Substitutions in a minibinder against a Crossiella DUF4259 protein

The target was a DUF4259 domain-containing protein from Crossiella, possibly one domain of it.

Target sequence: MMPLFQETPTPELAAAGLRLSIAPPERTPLWAAHWLTEDLDGTDLRLLAGMSGQDLDEVRAVLPWALAEAGAPEPEPELGAAARVVFTALARACADGLATEEQLLHAVDWICRATGYDEAVLAAPLAQVLAVEGEWTGLGGRDRATLRAEIRAAVTAQLDPPG

Starting binder sequence: MSKEEKKSLIALLRNFDDEMRQEVFKHAADILESDDPKPEQLKRIRRVAEALYDGGNIDEEHYEAMATLIDELIYELEN

This is the structural model for those sequences.
């Protein structure tokens, strides 16, 4: 499981992860239950919280309404907004020491593959670590200190984008 | 609520056998072990228990035991 979704995410992060098809929809009843304890409420949020998660058609029927009640923003047609949310959360986790650089590389690689290398996803500053991933895992290439510096530069760029 | 009833409620919450929701009810148990549980926190836990019951994901006996004790504690804190 992606490190961002091991614990209950914020509603915005959950919606973004679901939009990219990288978050586990079967866990959303648990997330809804947690959100209910955090002063969020709504008819569809309660309905979701009461589900087992084993019937994904049932979950998916309620999910957009429950996410809206939890305060998640409306989904955008393109993937760029969702990618920005997910990559920003991942960059923050790495900067805070909650995810290692190796975990970050694997997560970015997986996200880019899972979204079919969508142009809007690849445009995110953190997506630049794809160039580093091959050297990190492959034979030869630059030393790890140089690669870590490039990873940190991408993390900084994601967290502090130009204008 | 007696000490024994509070201890029973904490045990029910901590030993809730639902891997997906166990974390929520363990957090509720932690709130009850604090010195200052608030009625609104308990009402939110009550809503989760009811949602699980309505969805068929908690057995009736377990739900009724938790609901009875939570409702009793809310009443005491508000009166």
């Amino acid at each position: 499981m992606m490190p961002l979704f091991q614990e209950t995410p914020t509603p915005e992060l959950a919606a973004a992860g679901l939009r990219l098809s990288i978050a586990p929809p079967e866990r959303t009843p648990l997330w809804a239950a947690h959100w209910l304890t955090e002063d969020l409420d709504g008819t569809d949020l309660r309905l979701l919280a009461g589900m087992s998660g084993q019937d994904l058609d049932e979950v998916r029927a309620v999910l957009p309404w429950a996410l809206a009640e939890a305060g998640a923003p409306e989904p955008e047609p393109e993937l760029g907004a969702a990618a920005r949310v997910v990559f920003t959360a991942l960059a923050r986790a790495c900067a805070d020491g909650l995810a290692t650089e190796e975990q970050l590389l694997h997560a970015v690689d997986w996200i880019c593959r899972a979204t079919g290398y969508d142009e809007a996803v690849l445009a995110a500053p953190l997506a630049q670590v794809l160039a580093v991933e091959g050297e990190w895992t492959g034979l030869g290439g630059r030393d790890r200190a140089t690669l870590r510096a490039e990873i940190r530069a991408a993390v900084t760029a994601q967290l502090d984008p130009p204008g | 609520m007696s000490k024994e009833e509070k201890k029973s409620l904490i045990a029910l919450l901590r030993n809730f056998d639902d891997e997906m929701r166990q974390e929520v009810f363990k957090h509720a148990a932690d709130i009850l072990e604090s010195d200052d549980p608030k009625p609104e926190q308990l009402k939110r836990i009550r809503r989760v228990a009811e949602a699980l019951y309505d969805g068929g994901n908690i057995d009736e006996e377990h739900y009724e035991a938790m609901a009875t004790l939570i409702d009793e504690l809310i009443y005491e804190l508000e009166n």

All structures and binding effects described here were computed, and none was measured.

The first mutant was p.His27Lys, at a helix 2 position with no steady target contact. The calculation favored it strongly, and it became the incumbent. Lysine made no steady contact either, so the contacts did not explain the gain.

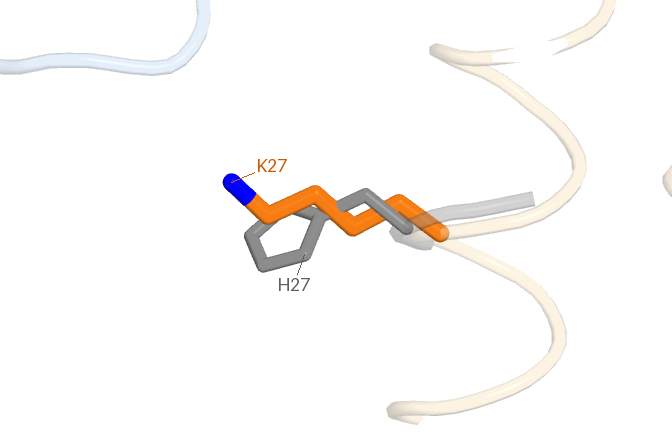
Binder substitution p.His27Lys, with the old side chain gray and the new one orange; target residues, blue in these close-ups, are too distant to appear. These views use one predicted model apiece and draw its polar contacts as dashes; a bond that most other predictions lack is treated as absent in the text.

In helix 3, p.Ile45Leu replaced a side chain that only grazed target Thr37. It scored below the incumbent. Leucine grazed the same residue, but the binder shifted and its Arg21 lost hydrogen bonds to the target backbone. The altered branching may have disturbed how the helices sat.

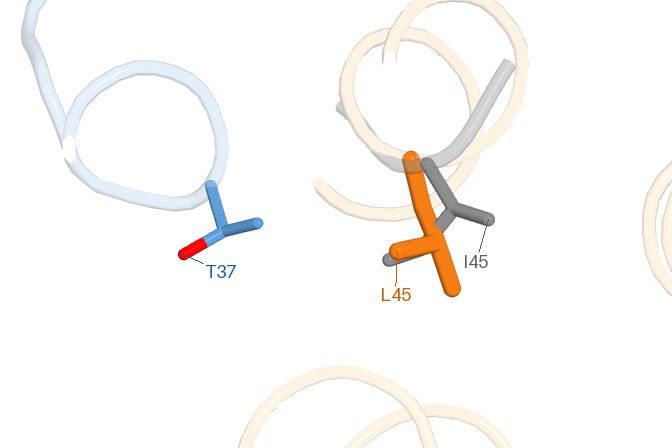
Binder p.Ile45Leu beside target Thr37.

The substitution p.Arg21Phe removed the helix 2 arginine that hydrogen-bonded to the backbone of target Ala49 and Met51. This mutant was much less likely to bind, by the model. The ring lay against target Pro29, Leu30 and Ala33, while binder Val24 lost Ala33. With these neighbors, the new packing apparently could not repay the lost bonds.

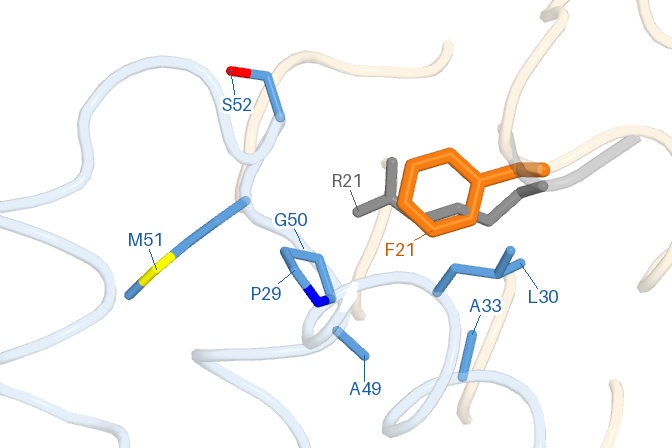
Binder p.Arg21Phe with target Pro29, Leu30, Ala33 and Ala49 to Ser52.

Next came p.Val24Phe + p.Ile45Leu + p.Val48Ala. Val24 had rested on target Ala33 and His34, Val48 on Ala33 and Leu36, and Ile45 lightly on Thr37. The calculation strongly disfavored the combination. Phe24 and Ala48 each kept only Ala33, Leu45 still brushed Thr37, and the binder moved, breaking Arg21's hydrogen bonds. No single substitution could be blamed.

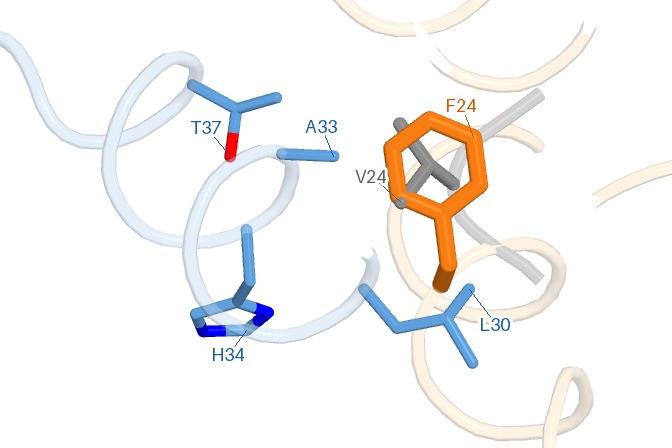
Binder p.Val24Phe with target Leu30, Ala33, His34 and Thr37.

In p.Glu23Asp + p.Arg47Leu, the outgoing glutamate had hydrogen-bonded to target His34. The arginine had formed a salt bridge with target Asp41 and touched Leu36 and the like-charged Arg46. The mutant scored level with the incumbent, which was retained. Asp23 had no steady partner, and Leu47 touched only Arg46. Relief of charge repulsion may have offset the lost polar contacts.

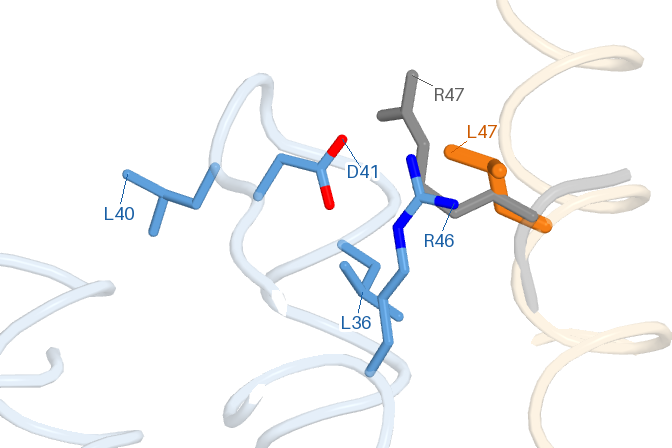
Binder p.Arg47Leu with target Leu36, Leu40, Asp41 and Arg46.

The mutant p.Met20Ala + p.Arg21Phe + p.Asn57Gln altered Arg21's backbone bonds, Met20's contact with target Leu30, and a loop asparagine that hydrogen-bonded to the target's Gly50 backbone and touched Ser52. It was predicted to destabilize the complex. Ala20 scarcely reached Leu30, Phe21 covered Pro29, Leu30 and Ala33, and Gln57 kept Ser52 without the hydrogen bond. Together, these losses probably outweighed the ring's packing.

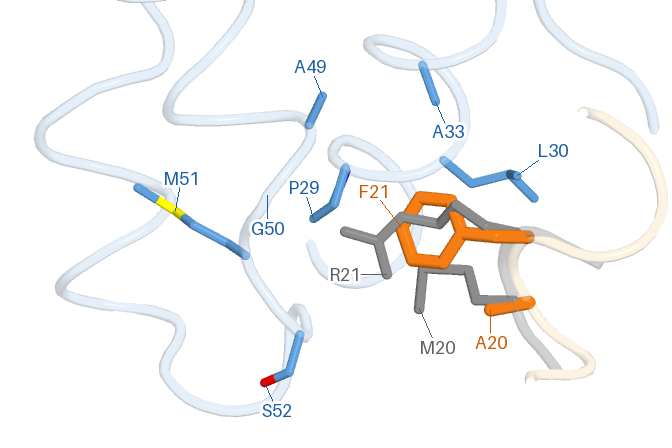
Binder p.Arg21Phe and p.Met20Ala with target Pro29, Leu30, Ala33 and Ala49 to Ser52.

With p.Asn57Asp, the amide bonded to target Gly50 became a carboxylate. The mutant scored far below the incumbent, and the model could not place it reliably. Aspartate cannot donate a side-chain hydrogen bond, and its charge would plausibly be unwelcome beside a backbone carbonyl.

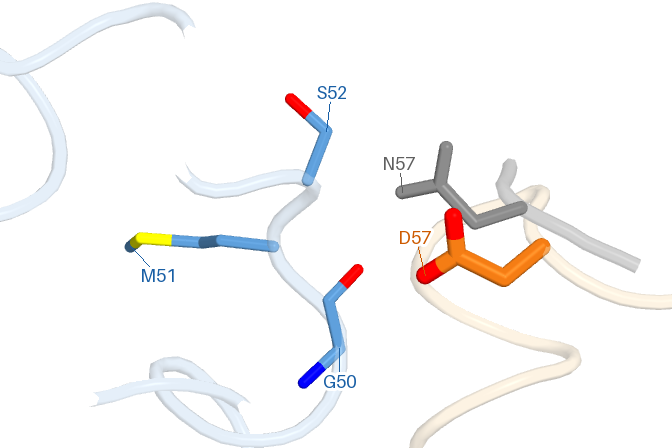
Binder p.Asn57Asp with target Gly50, Met51 and Ser52.

Taken alone, p.Val24Phe enlarged the side chain facing target Ala33 and His34. The calculation disfavored it heavily. No dependable binding arrangement emerged, suggesting that the ring did not fit among the incumbent's other side chains.

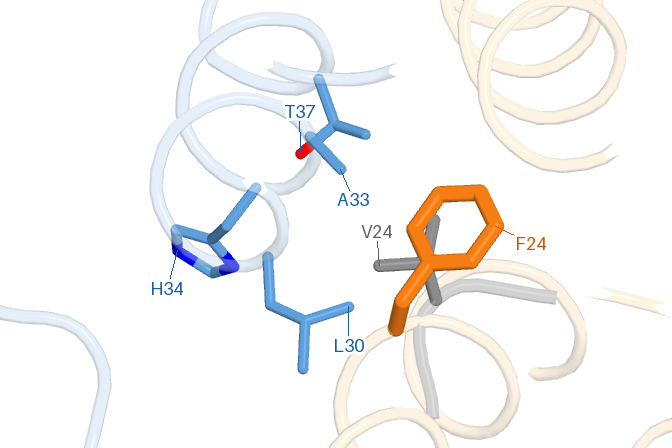
Binder p.Val24Phe near target Leu30, Ala33, His34 and Thr37.

The pair p.Asp18Asn + p.Arg21Phe changed a loop residue without steady contacts, along with the arginine bonded to target Ala49 and Met51. It was predicted to destabilize the complex greatly. Asn18 found no partner, and Phe21 again met Pro29, Leu30 and Ala33. Neutralizing the loop residue evidently did not compensate for the arginine's loss.

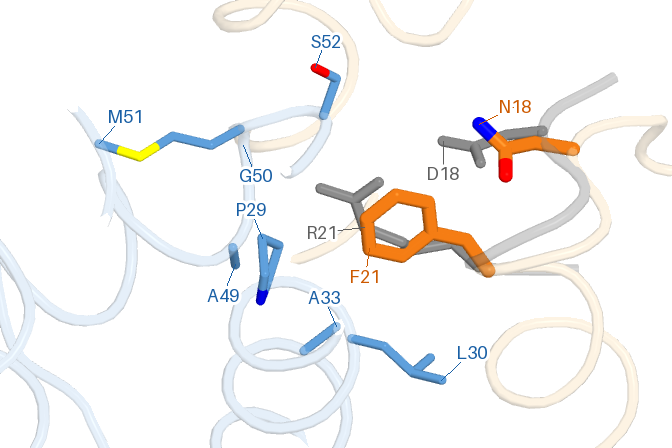
Binder p.Arg21Phe and p.Asp18Asn with target Pro29, Leu30, Ala33 and Ala49 to Ser52.

In p.Met20Ala + p.Arg21Phe, both the methionine on target Leu30 and the backbone-binding arginine were replaced. Binding became far less likely, by the model, which found no convincing placement. The same pair had fared less poorly with p.Asn57Gln, hinting that glutamine helped in this setting.

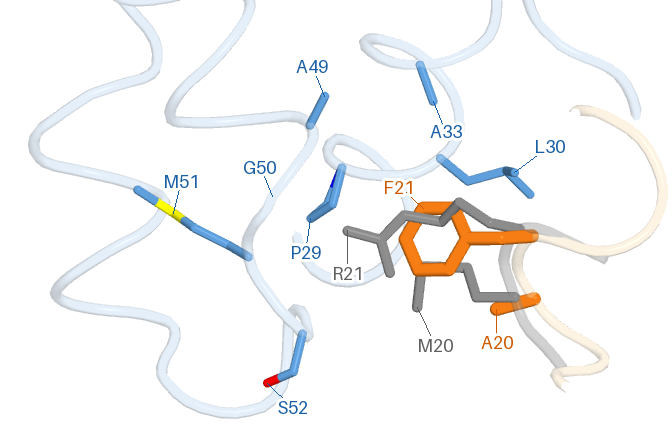
Binder p.Arg21Phe and p.Met20Ala near target Pro29, Leu30, Ala33 and Ala49 to Ser52.

On helix 3, p.Arg44Met exchanged a residue that lay on target Thr37 and formed a salt bridge with Asp39. It scored well below the incumbent, with no trustworthy position on the target. Methionine offers length without charge, so the salt bridge was probably an important anchor.

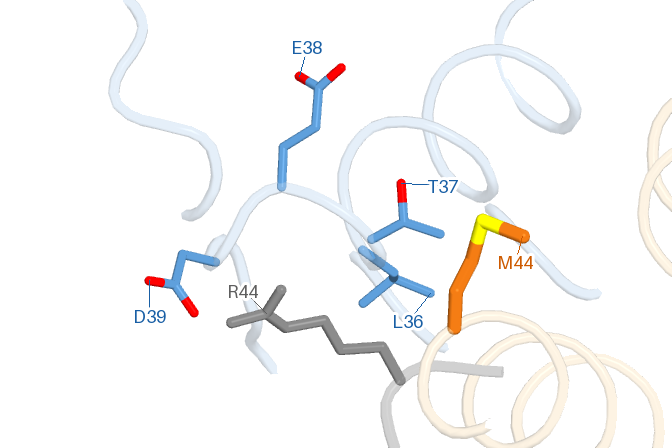
Binder p.Arg44Met with target Leu36 to Asp39.

The substitution p.Leu52Met concerned a helix 3 leucine resting on target Gly50. It was strongly disfavored by the calculation. Methionine merely skimmed target Ala33, Ala49 and Gly50, while binder Arg21 lost its bond to Ala49, and Glu23 and Val24 lost His34. Branched leucine may have seated the binder better than a flexible chain could.

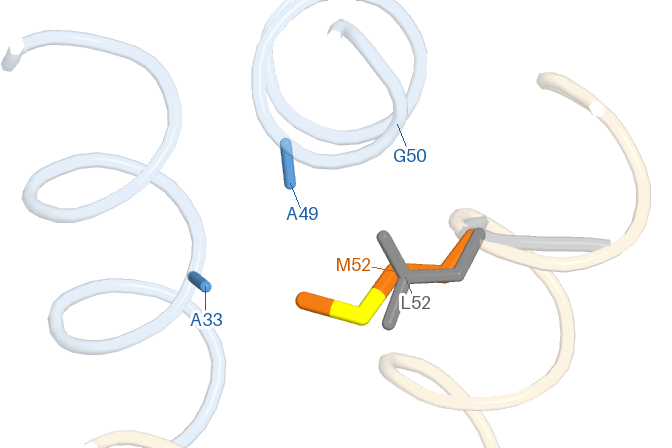
Binder p.Leu52Met with target Ala33, Ala49 and Gly50.

The mutant p.Arg44Leu + p.Leu52Gln changed the partners of target Asp39 and Gly50 together. It was much less likely to bind, by the model, and its placement was uncertain. Losing a charge pair and making a nonpolar contact polar could each have contributed.

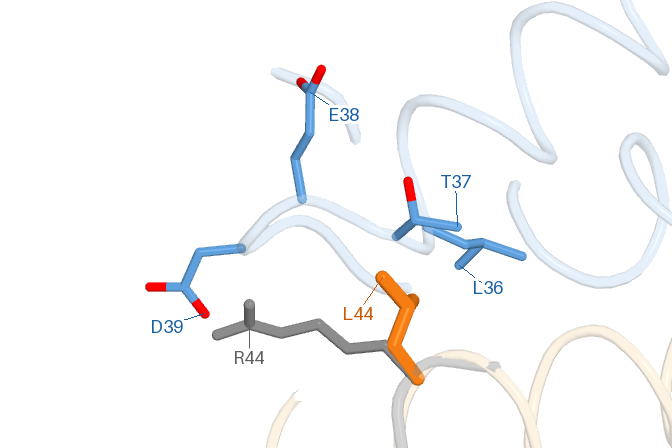
Binder p.Arg44Leu, laid onto the incumbent's pose, with target Leu36 to Asp39.

With p.Arg21Phe + p.Val24Phe, rings replaced the arginine bonded to target Ala49 and Met51 and the valine on Ala33 and His34. The calculation disfavored this by a wide margin and gave no reliable complex. The rings may have been crowded, with nothing nearby made smaller.

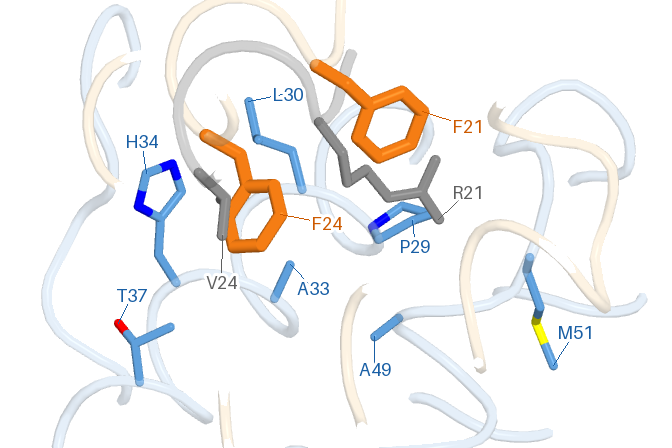
Binder p.Arg21Phe and p.Val24Phe with target Pro29, Leu30, Ala33, His34, Thr37, Ala49 and Met51.

The combination p.Arg21Phe + p.Val48Ala + p.Asn57Gln changed the same arginine, the valine on target Ala33 and Leu36, and the asparagine bonded to Gly50. It was predicted to stabilize the complex, and all three substitutions passed into the new incumbent. Phe21 covered target Pro29, Leu30 and Ala33, Ala48 made only light contacts, and Gln57 hydrogen-bonded to the Gly50 backbone. Binder Arg47 gained bonds to the backbone of target Leu36 and Leu40, and binder Glu50 formed a salt bridge with target Arg46. Perhaps the small alanine let helix 3 settle while the longer amide kept hold of the loop, though the credit belonged to the set.

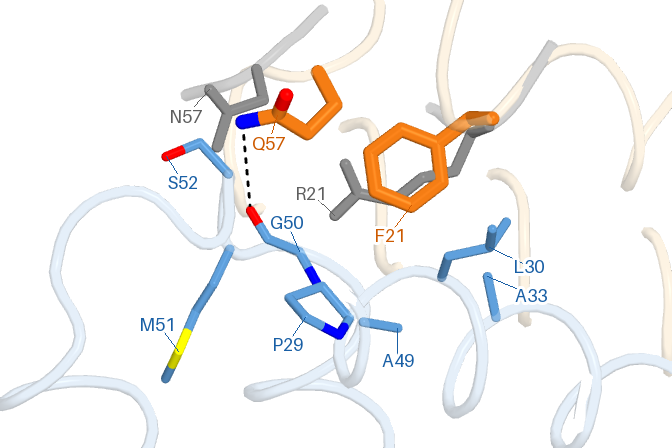
Binder p.Arg21Phe and p.Asn57Gln with target Pro29, Leu30, Ala33 and Ala49 to Ser52.

On that background, p.Leu12Ala + p.Val24Phe altered a helix 1 leucine with no steady target contact and the valine on target Ala33 and His34. The mutant scored above the incumbent and replaced it. Ala12 remained off the interface, while Phe24 spanned target Ala33, His34 and Thr37, and binder Met20 gained target Arg27 and Pro29. Ala48 may have left room for the ring, but it had not sufficed alongside Arg21 and Leu45. Phe21, Gln57 or Ala12 could therefore have mattered too.

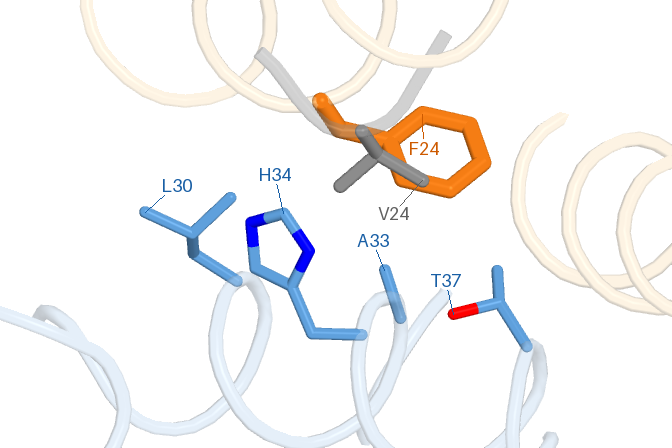
Binder p.Val24Phe alongside target Leu30, Ala33, His34 and Thr37.

The substitution p.Asp18Asn revisited the loop aspartate, which still lacked a steady partner. The calculation was essentially indifferent, and the incumbent stayed. Asparagine also made no lasting contact, consistent with this charge contributing little.

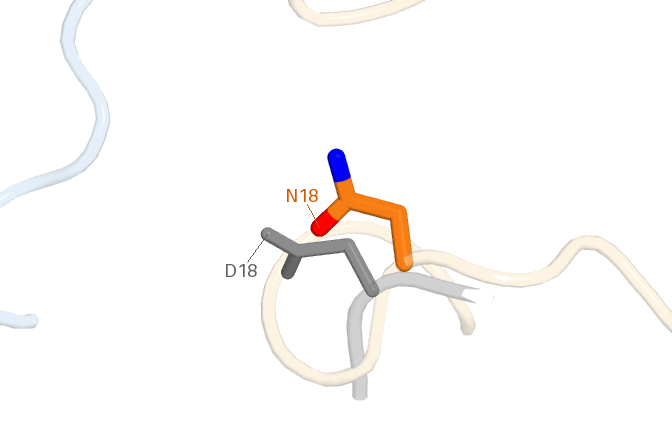
Binder p.Asp18Asn, with no target residue near enough to draw.

In p.Met20Ala + p.Lys43Arg, the methionine had been lying across target Arg27, Pro29 and Leu30, whereas the helix 3 lysine had no steady contact. The pair was predicted to destabilize the complex substantially. Ala20 only brushed target Leu30 and Ser52, Arg43 found no partner, and binder Phe24 lost target His34. Lost methionine packing was the likelier cause, although it was never tested alone.

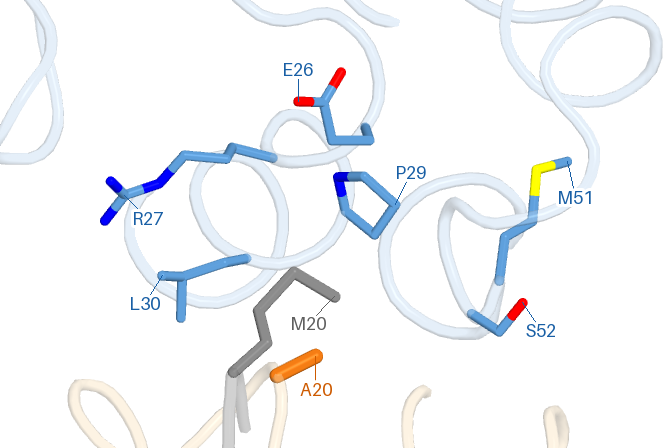
Binder p.Met20Ala with target Glu26, Arg27, Pro29, Leu30, Met51 and Ser52.

The best design overall carried p.Leu12Ala + p.Arg21Phe + p.Val24Phe + p.His27Lys + p.Val48Ala + p.Asn57Gln. It scored far above the start, with a confidently predicted interface.

Final binder sequence: MSKEEKKSLIAALRNFDDEMFQEFFKKAADILESDDPKPEQLKRIRRAAEALYDGGQIDEEHYEAMATLIDELIYELEN

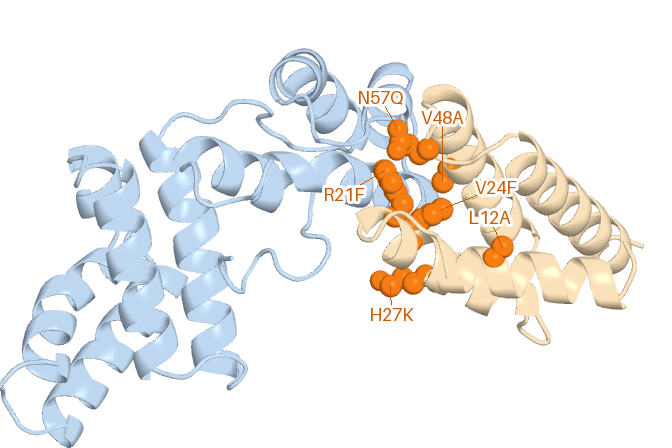
The final complex, with the target pale blue, the binder pale orange and the side chains that differ from the start as orange spheres.

The predictions favored large nonpolar side chains on binder helix 2: Met20 and Phe21 around target Pro29, and Phe24 across target Ala33, His34 and Thr37. Those rings were favored only in company that included a small Ala48 and Gln57. Lysine was strongly preferred to histidine at binder position 27, and in the final model it touched target His34.

On helix 3, the calculations favored Arg44 facing target Asp39, Leu52 by target Ala49 and Gly50, and isoleucine over leucine at 45. Binder Glu23, Arg47 and Glu50 paired with target Arg27, Asp41 and Arg46, respectively, although Glu23 and Arg47 had earlier been replaced together at no predicted cost. Binder position 57 suited a neutral amide able to hydrogen-bond to the target's Gly50 backbone. The predictions argued against an acid at 57, an uncharged residue at 44, replacing Leu52, shortening Met20, or adding either ring without the accompanying substitutions.